Substitutions in a minibinder against an OmpH family outer membrane protein from Dialister invisus

Target sequence: MKLRKIAAMTLLMGMLGTAGASANGVGFVNLNEATRNHPDIQKYDRQVSDIVNKYNPQIQKEVEEAQKIKDRAAQQAFINKEIAPLQAKQQQEVTSAVTPLIQAVGNAAEQVRARRGLTVVISAPDAILAIGPNDKEVTDITAEVIAFLKK

Starting binder, 92 residues: MSFEKNFESREELEKAIEEVAEEMRRLEEAIRNSKDKTPFIKRYSKTAVKVYNDAFFLSLLFGVPAEEVSELLRKNGISLALFYKFLISFLS

Predicted complex (target, then binder):
């Protein structure tokens, strides 16, 4: 069993590895598309909306106050003191609420990456600081990731 | 981004969001159909930042409830879960 299966799998993997997915290349996931098609996305949207509504009235009030400050240094100091901490709390709560969603997409992307024989998966619109020309074809795996999330 | 945006009304800002979202959809198709996807992925990331900034202005400058902002974004295929990931650059 083991030796015969290992030998057959090694030969098949060698042939499919070169002819299979984009030559051990780069995968791409549209994170916006994957998250909006998650089966529980309406729950996440509700949670995020509730958090935003919790903080936005006070943030808006402080933004209106900041707009009245004519001295630029004083305005920036007011923003740093009165607005930035509220936004940081809002962001922290949103991040905590959506972490399971982002992890689910990441897990699905890993499953698809491994199945296709890709070495890395990148995403957008996440922070892409630099990306150069690619001598290998980038494989869009977004549809497969979405299909995995819906199982 | 500054508080001195050139939008005169909520409707104008909503229309700008819809136009940027349509560009995002065109770029999604280009990514699917192009052999060299890299330039479209790069442009897609830059375009998405515009939508998030505009939705921030809609919420804070015009006082639009988060539920209505969420519905506008959802109608246009934009993930609200990613909204706050890019918001920091406005106030930093």
């Amino acid at each position: 069993m083991k030796l015969r299966k290992i030998a057959a799998m090694t030969l098949l993997m060698g042939m499919l590895g070169t002819a299979g997915a984009s030559a051990n290349g780069v995968g791409f996931v549209n994170l916006n598309e994957a998250t909006r098609n998650h089966p529980d996305i309406q729950k996440y949207d509700r949670q995020v909306s509730d958090i935003v509504n919790k903080y936005n009235p006070q943030i808006q009030k402080e933004v209106e106050e900041a707009q009245k400050i004519k001295d630029r240094a004083a305005q920036q100091a007011f923003i740093n003191k009165e607005i930035a901490p509220l936004q940081a709390k809002q962001q922290q709560e949103v991040t905590s609420a959506v972490t399971p969603l982002i992890q689910a997409v990441g897990n699905a992307a890993e499953q698809v990456r491994a199945r296709r024989g890709l070495t890395v998966v990148i995403s957008a619109p996440d922070a892409i600081l630099a990306i150069g020309p690619n001598d290998k074809e980038v494989t869009d795996i977004t549809a497969e990731v979405i299909a995995f999330l819906k199982k | 981004m500054s508080f001195e945006k050139n939008f005169e009304s909520r409707e104008e800002l909503e229309k700008a969001i819809e136009e940027v979202a349509e560009e995002m959809r065109r770029l999604e198709e280009a990514i699917r159909n192009s052999k060299d996807k890299t330039p479209f992925i790069k442009r897609y990331s830059k375009t998405a930042v515009k939508v998030y900034n505009d939705a921030f202005f809609l919420s804070l400058l015009f006082g639009v409830p988060a539920e209505e902002v969420s519905e506008l974004l959802r109608k246009n295929g934009i993930s609200l879960a990613l909204f706050y990931k890019f918001l920091i650059s406005f106030l930093s």

The site was largely helical. The binder's first two helices met target F28, N30, E33, R36 and P125. The end of its second helix and its third helix followed the target from D45 to Q60, and its C-terminal loop reached target L31, V48, V94 and V98. All structures and changes in binding described here came from computation, not experiment. Each step was compared with the parent sequence, the best design up to that point.

1. K37F + S45L + L80H was predicted to be harmful. In the second helix, F37 added target F28 to its contact with V138, and L45 settled against target A124 and P125. In the loop, H80 left target V48 for D45, which lost its salt bridge to binder R74. These losses may have outweighed the new packing.

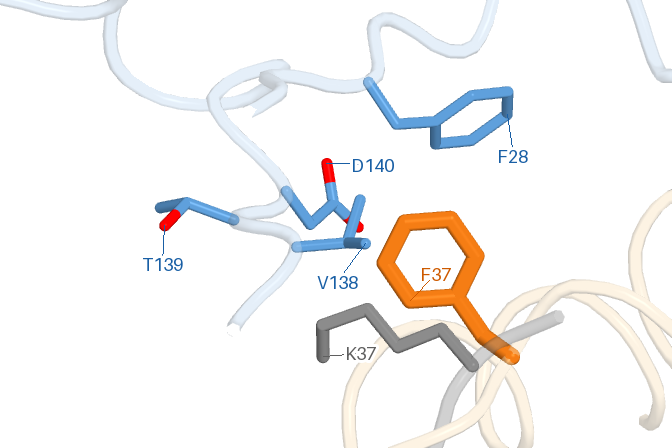
K37F, with the old side chain in gray, the new one in orange, and target F28, V138, T139 and D140 in blue. Only one of the repeated predictions is pictured each time, with dashes for its possible hydrogen bonds; the text follows the consensus of the predictions, so the two can differ.

2. E28P + A48S + Y84D was predicted to be very harmful, and no reliable complex emerged. Binder E28 had bonded to target N30 and R36, A48 had touched P125, and Y84 had lain against V48, V52, Q90 and V94. A proline within a helix and a charge beside valines were both plausible causes.

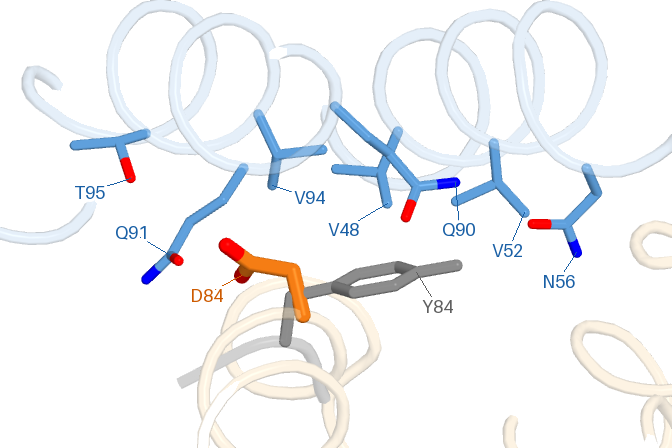
Y84D among target V48, V52, Q90, Q91 and V94.

3. The prediction for R32I + L60I + L82M was harmful. Isoleucine could not keep binder R32's salt bridge to target E33. I60 reached target V63 but lost the backbone hydrogen bond to Q60, while M82 exchanged target N32 and P125 for T35 and I102. Salt bridges to target R36 and D45 also disappeared, suggesting a cost in polar pairing.

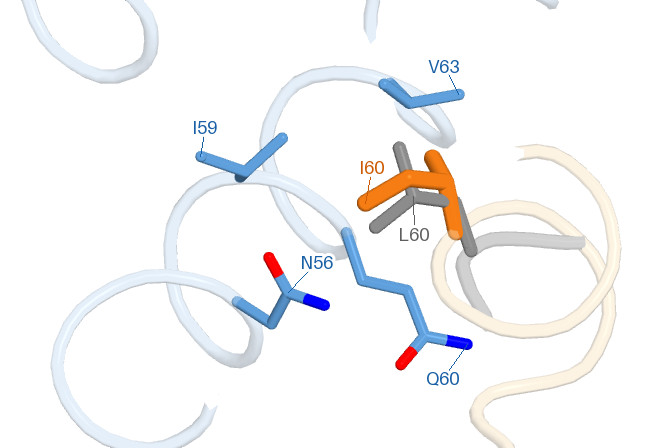
L60I beside target N56, I59, Q60 and V63.

4. S89N was predicted to be helpful and entered the parent sequence. Neither serine nor asparagine at this loop position made lasting contact with the target, so the contacts did not explain the gain.

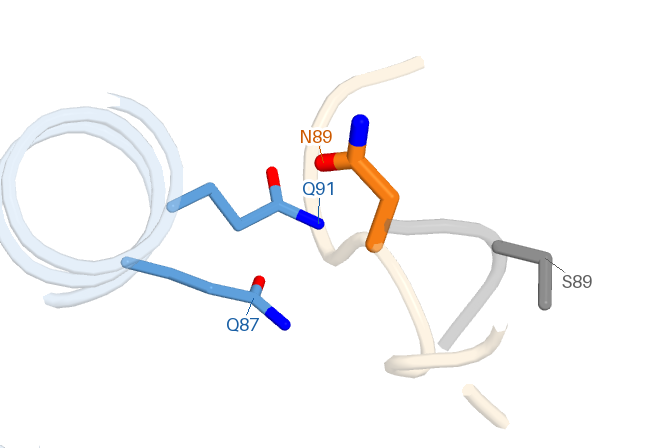
S89N near target Q87 and Q91, with the old binder overlaid on the new pose.

5. S45K, in the second helix, came out as harmful in the prediction. Lysine stayed against target P125 and replaced serine's hydrogen bond to the D126 backbone with a salt bridge to that residue. However, binder E28, T38 and A48 lost contacts with target N30, I131 and P125, respectively. The longer side chain may have unsettled the surrounding fit.

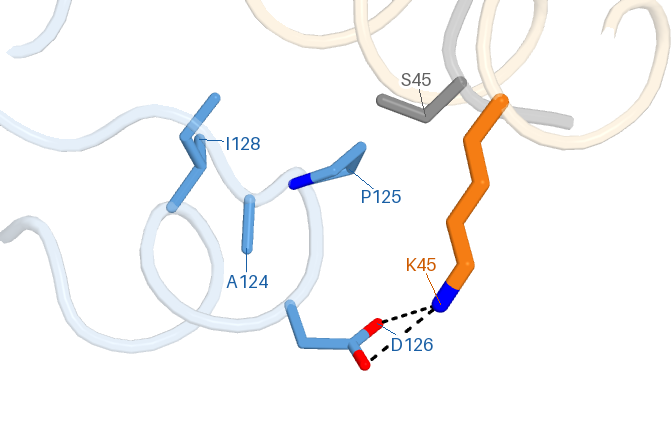
S45K beside target A124, P125, D126 and I128.

6. I31L was predicted to be harmful. Both isomers rested on target F28 from the first helix, but binder T38 lost its contact with target I131. Since hydrophobicity hardly changed, side-chain shape probably mattered here.

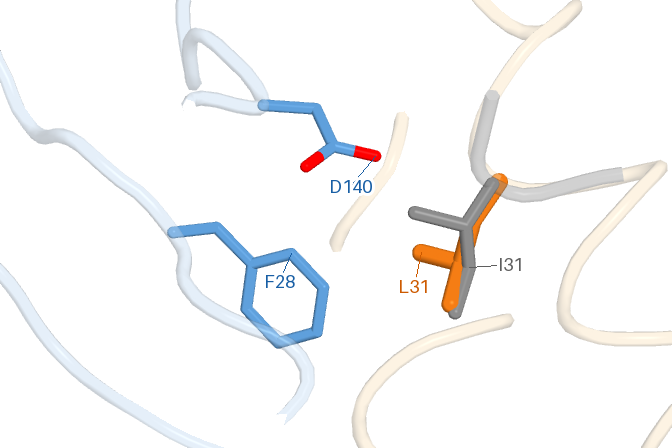
I31L near target F28 and D140.

7. For I31S + K37E + L87W, the predicted effect was severely harmful, leaving the binder's placement uncertain. Serine removed much of the nonpolar surface facing target F28, and glutamate put a negative charge where lysine had met target V138 and D140. Either could have been responsible, as could the added bulk at binder position 87, which had only grazed target Q90 and Q91.

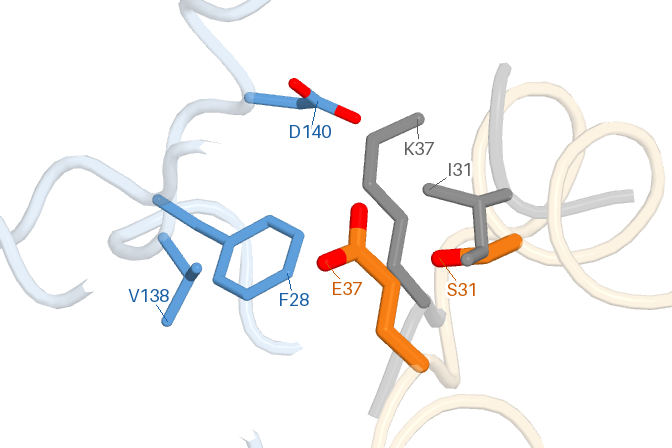
K37E and I31S with target F28, V138 and D140.

8. F56Y + A66G + S92Q was predicted to be helpful, and all three were carried forward. Binder F56 had scarcely reached target Q87, whereas tyrosine, with its added hydroxyl, hydrogen-bonded to Q87 and Q90. G66 gave up packing against target S49 and V52 but kept the backbone bond to N53, and Q92 made no stable contact. Binder L61 also gained a backbone bond to target Q60. The tyrosine offered a plausible explanation, but was never tested alone.

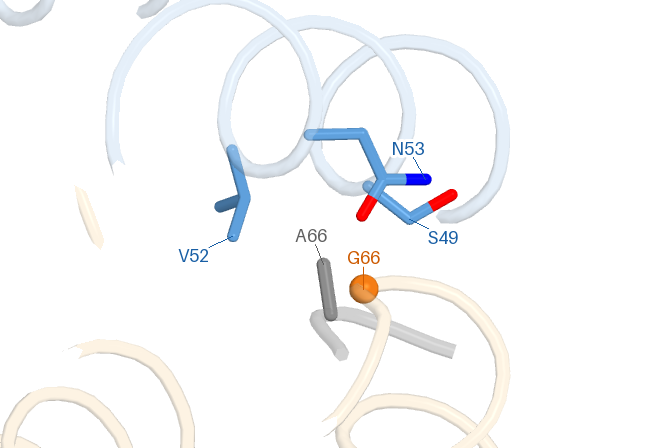
A66G beside target S49, V52 and N53.

9. F62H + L80M + F83Y was predicted to be harmless but no improvement, so the parent sequence stood. H62 remained at the fringe of target Q60. M80 preserved the backbone bond to target D45 and contact with V48, while Y83 kept V52 but lost V48. The loop seemed to tolerate these conservative replacements.

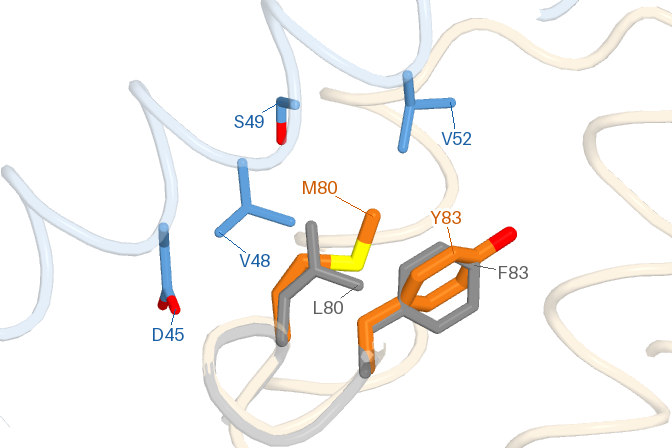
L80M and F83Y with target D45, V48, S49 and V52.

10. R32Y + L60S + L80K was predicted to be strongly harmful and gave no dependable binding arrangement. It removed the arginine paired with target E33, the leucine against target N56, I59 and Q60, and the leucine against target V48 and S49. Losing a charge pair along with nonpolar packing was probably too much.

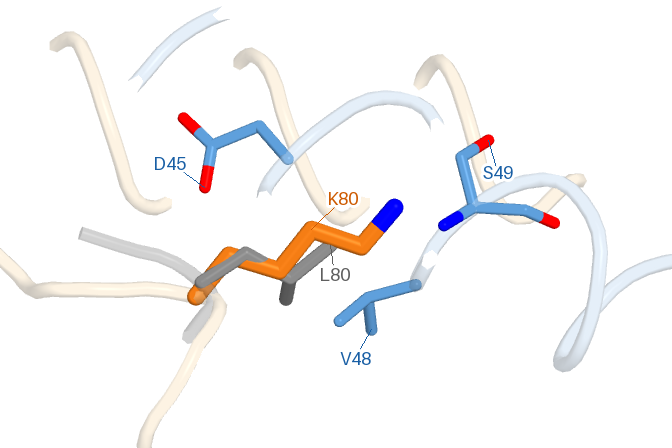
L80K near target D45, V48 and S49.

11. A harmful effect was predicted for L60T + G63Q + S79Y. The shorter T60 only brushed target N56, I59 and Q60, although Q63 now leaned on Q60. Y79 gained a hydrogen bond to target Q42 but gave up the bonds S79 had made to N32 and T35. The new contacts apparently did not compensate.

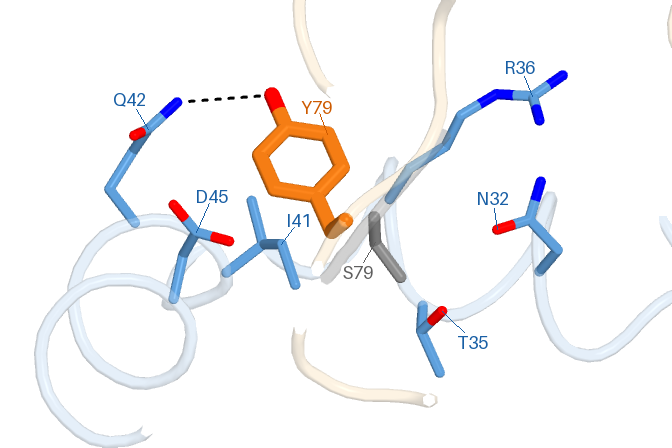
S79Y among target N32, T35, R36, I41, Q42 and D45.

12. K5Y + M24H + K85N was predicted to be very harmful. Binder positions 5 and 24 had little or no target contact before or after. In the loop, N85 lost the salt bridge from K85 to target D126, and binder Y44, F83 and L91 lost contacts with target N32, V48 and Q87, respectively. The lysine may have positioned the loop, though the other substitutions could have disturbed the binder's own fold.

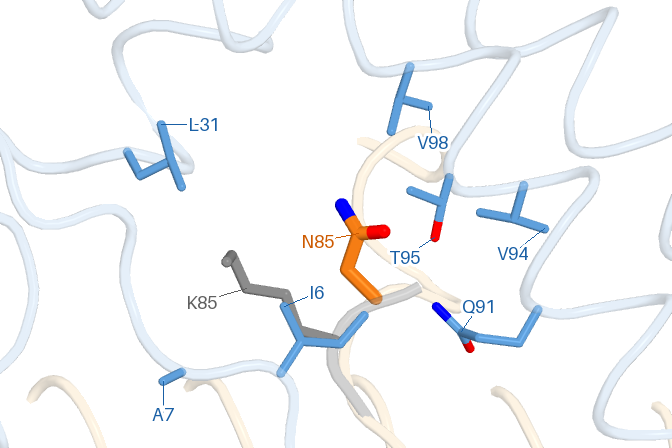
K85N with target residues including V94, T95 and V98.

13. L61H was neutral in the prediction and was not kept. This second-helix position bonded to target Q60 through its backbone both before and after, which may explain why the side chain mattered little.

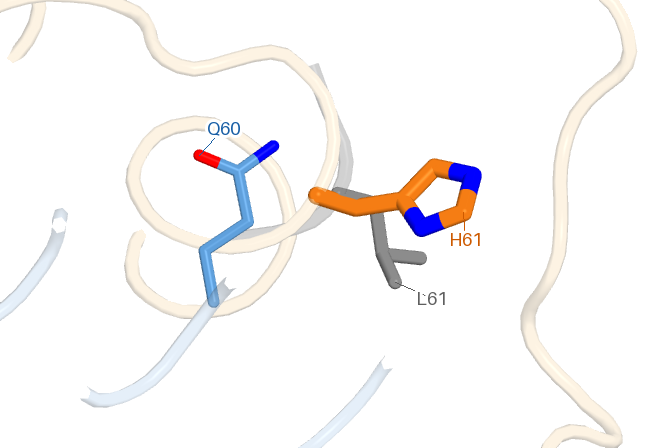
L61H beside target Q60.

14. A48E + S70I + L80A was predicted to be helpful and became part of the parent sequence. E48 traded alanine's contact with target P125 for a hydrogen bond to N32. In the third helix, I70 covered target D45, V48 and S49, where serine had only skimmed D45, while A80 largely withdrew from that patch. Isoleucine may thus have taken over the loop leucine's role, although no substitution was isolated. The gain came despite lost hydrogen bonds from binder E28, Y44 and L61.

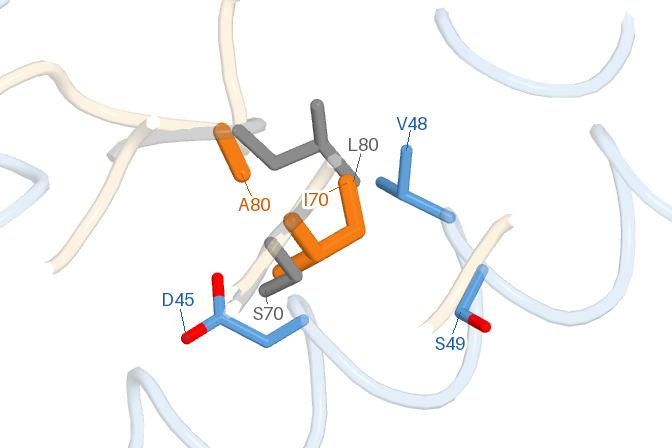
L80A and S70I with target D45, V48 and S49.

15. I88L was predicted to be harmless, with no gain, and the parent sequence was retained. Leucine kept the loop's contacts with target Q87, A88 and Q91 and lost only A84, suggesting that either shape suited this surface.

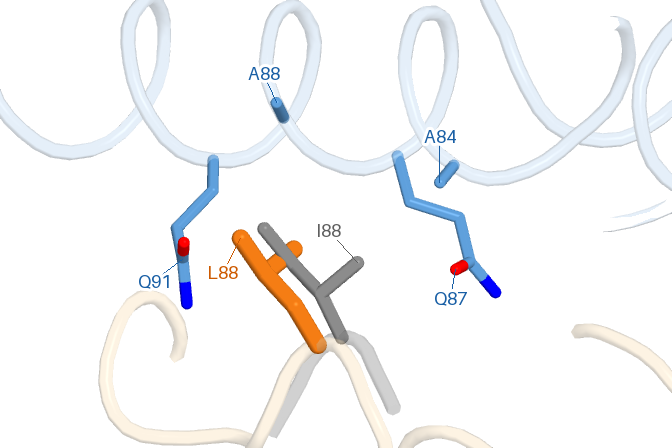
I88L beside target A84, Q87, A88 and Q91.

The best design came from step 14 and carried A48E + F56Y + A66G + S70I + L80A + S89N + S92Q. It was predicted to be far better than the start, with a confidently modelled interface.

Final binder: MSFEKNFESREELEKAIEEVAEEMRRLEEAIRNSKDKTPFIKRYSKTEVKVYNDAYFLSLLFGVPGEEVIELLRKNGISAALFYKFLINFLQ

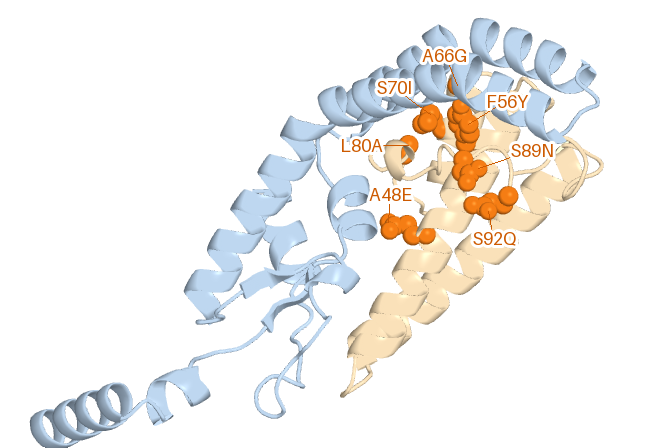
The final complex, with the target in pale blue, the binder in pale orange, and side chains that differ from the start as orange spheres.

Against this target, the predictions favored nonpolar side chains of a particular shape: binder I31 on target F28, L60 on target I59 and Q60, and I70 on target V48 and S49, accompanied by a small residue at binder position 80. Of these, only position 31 was tested alone. Binder position 88 accepted either isoleucine or leucine.

Around that packing, the favored design paired binder E28, R32 and R74 with the opposite charges of target R36, E33 and D45. It also supplied hydrogen bonds from E48 to target N32, from a small S79 to target N32 and T35, and from Y56 to target Q87 and Q90.

The clearest things to avoid in the binder were leucine at 31 and lysine at 45. Combined substitutions argued, less directly, against replacing R32, K37, L60 or K85, and against proline at 28, bulk at 79 or an acid at 84. Across the steps, the predictions often did not reward a new contact when established ones were lost with it.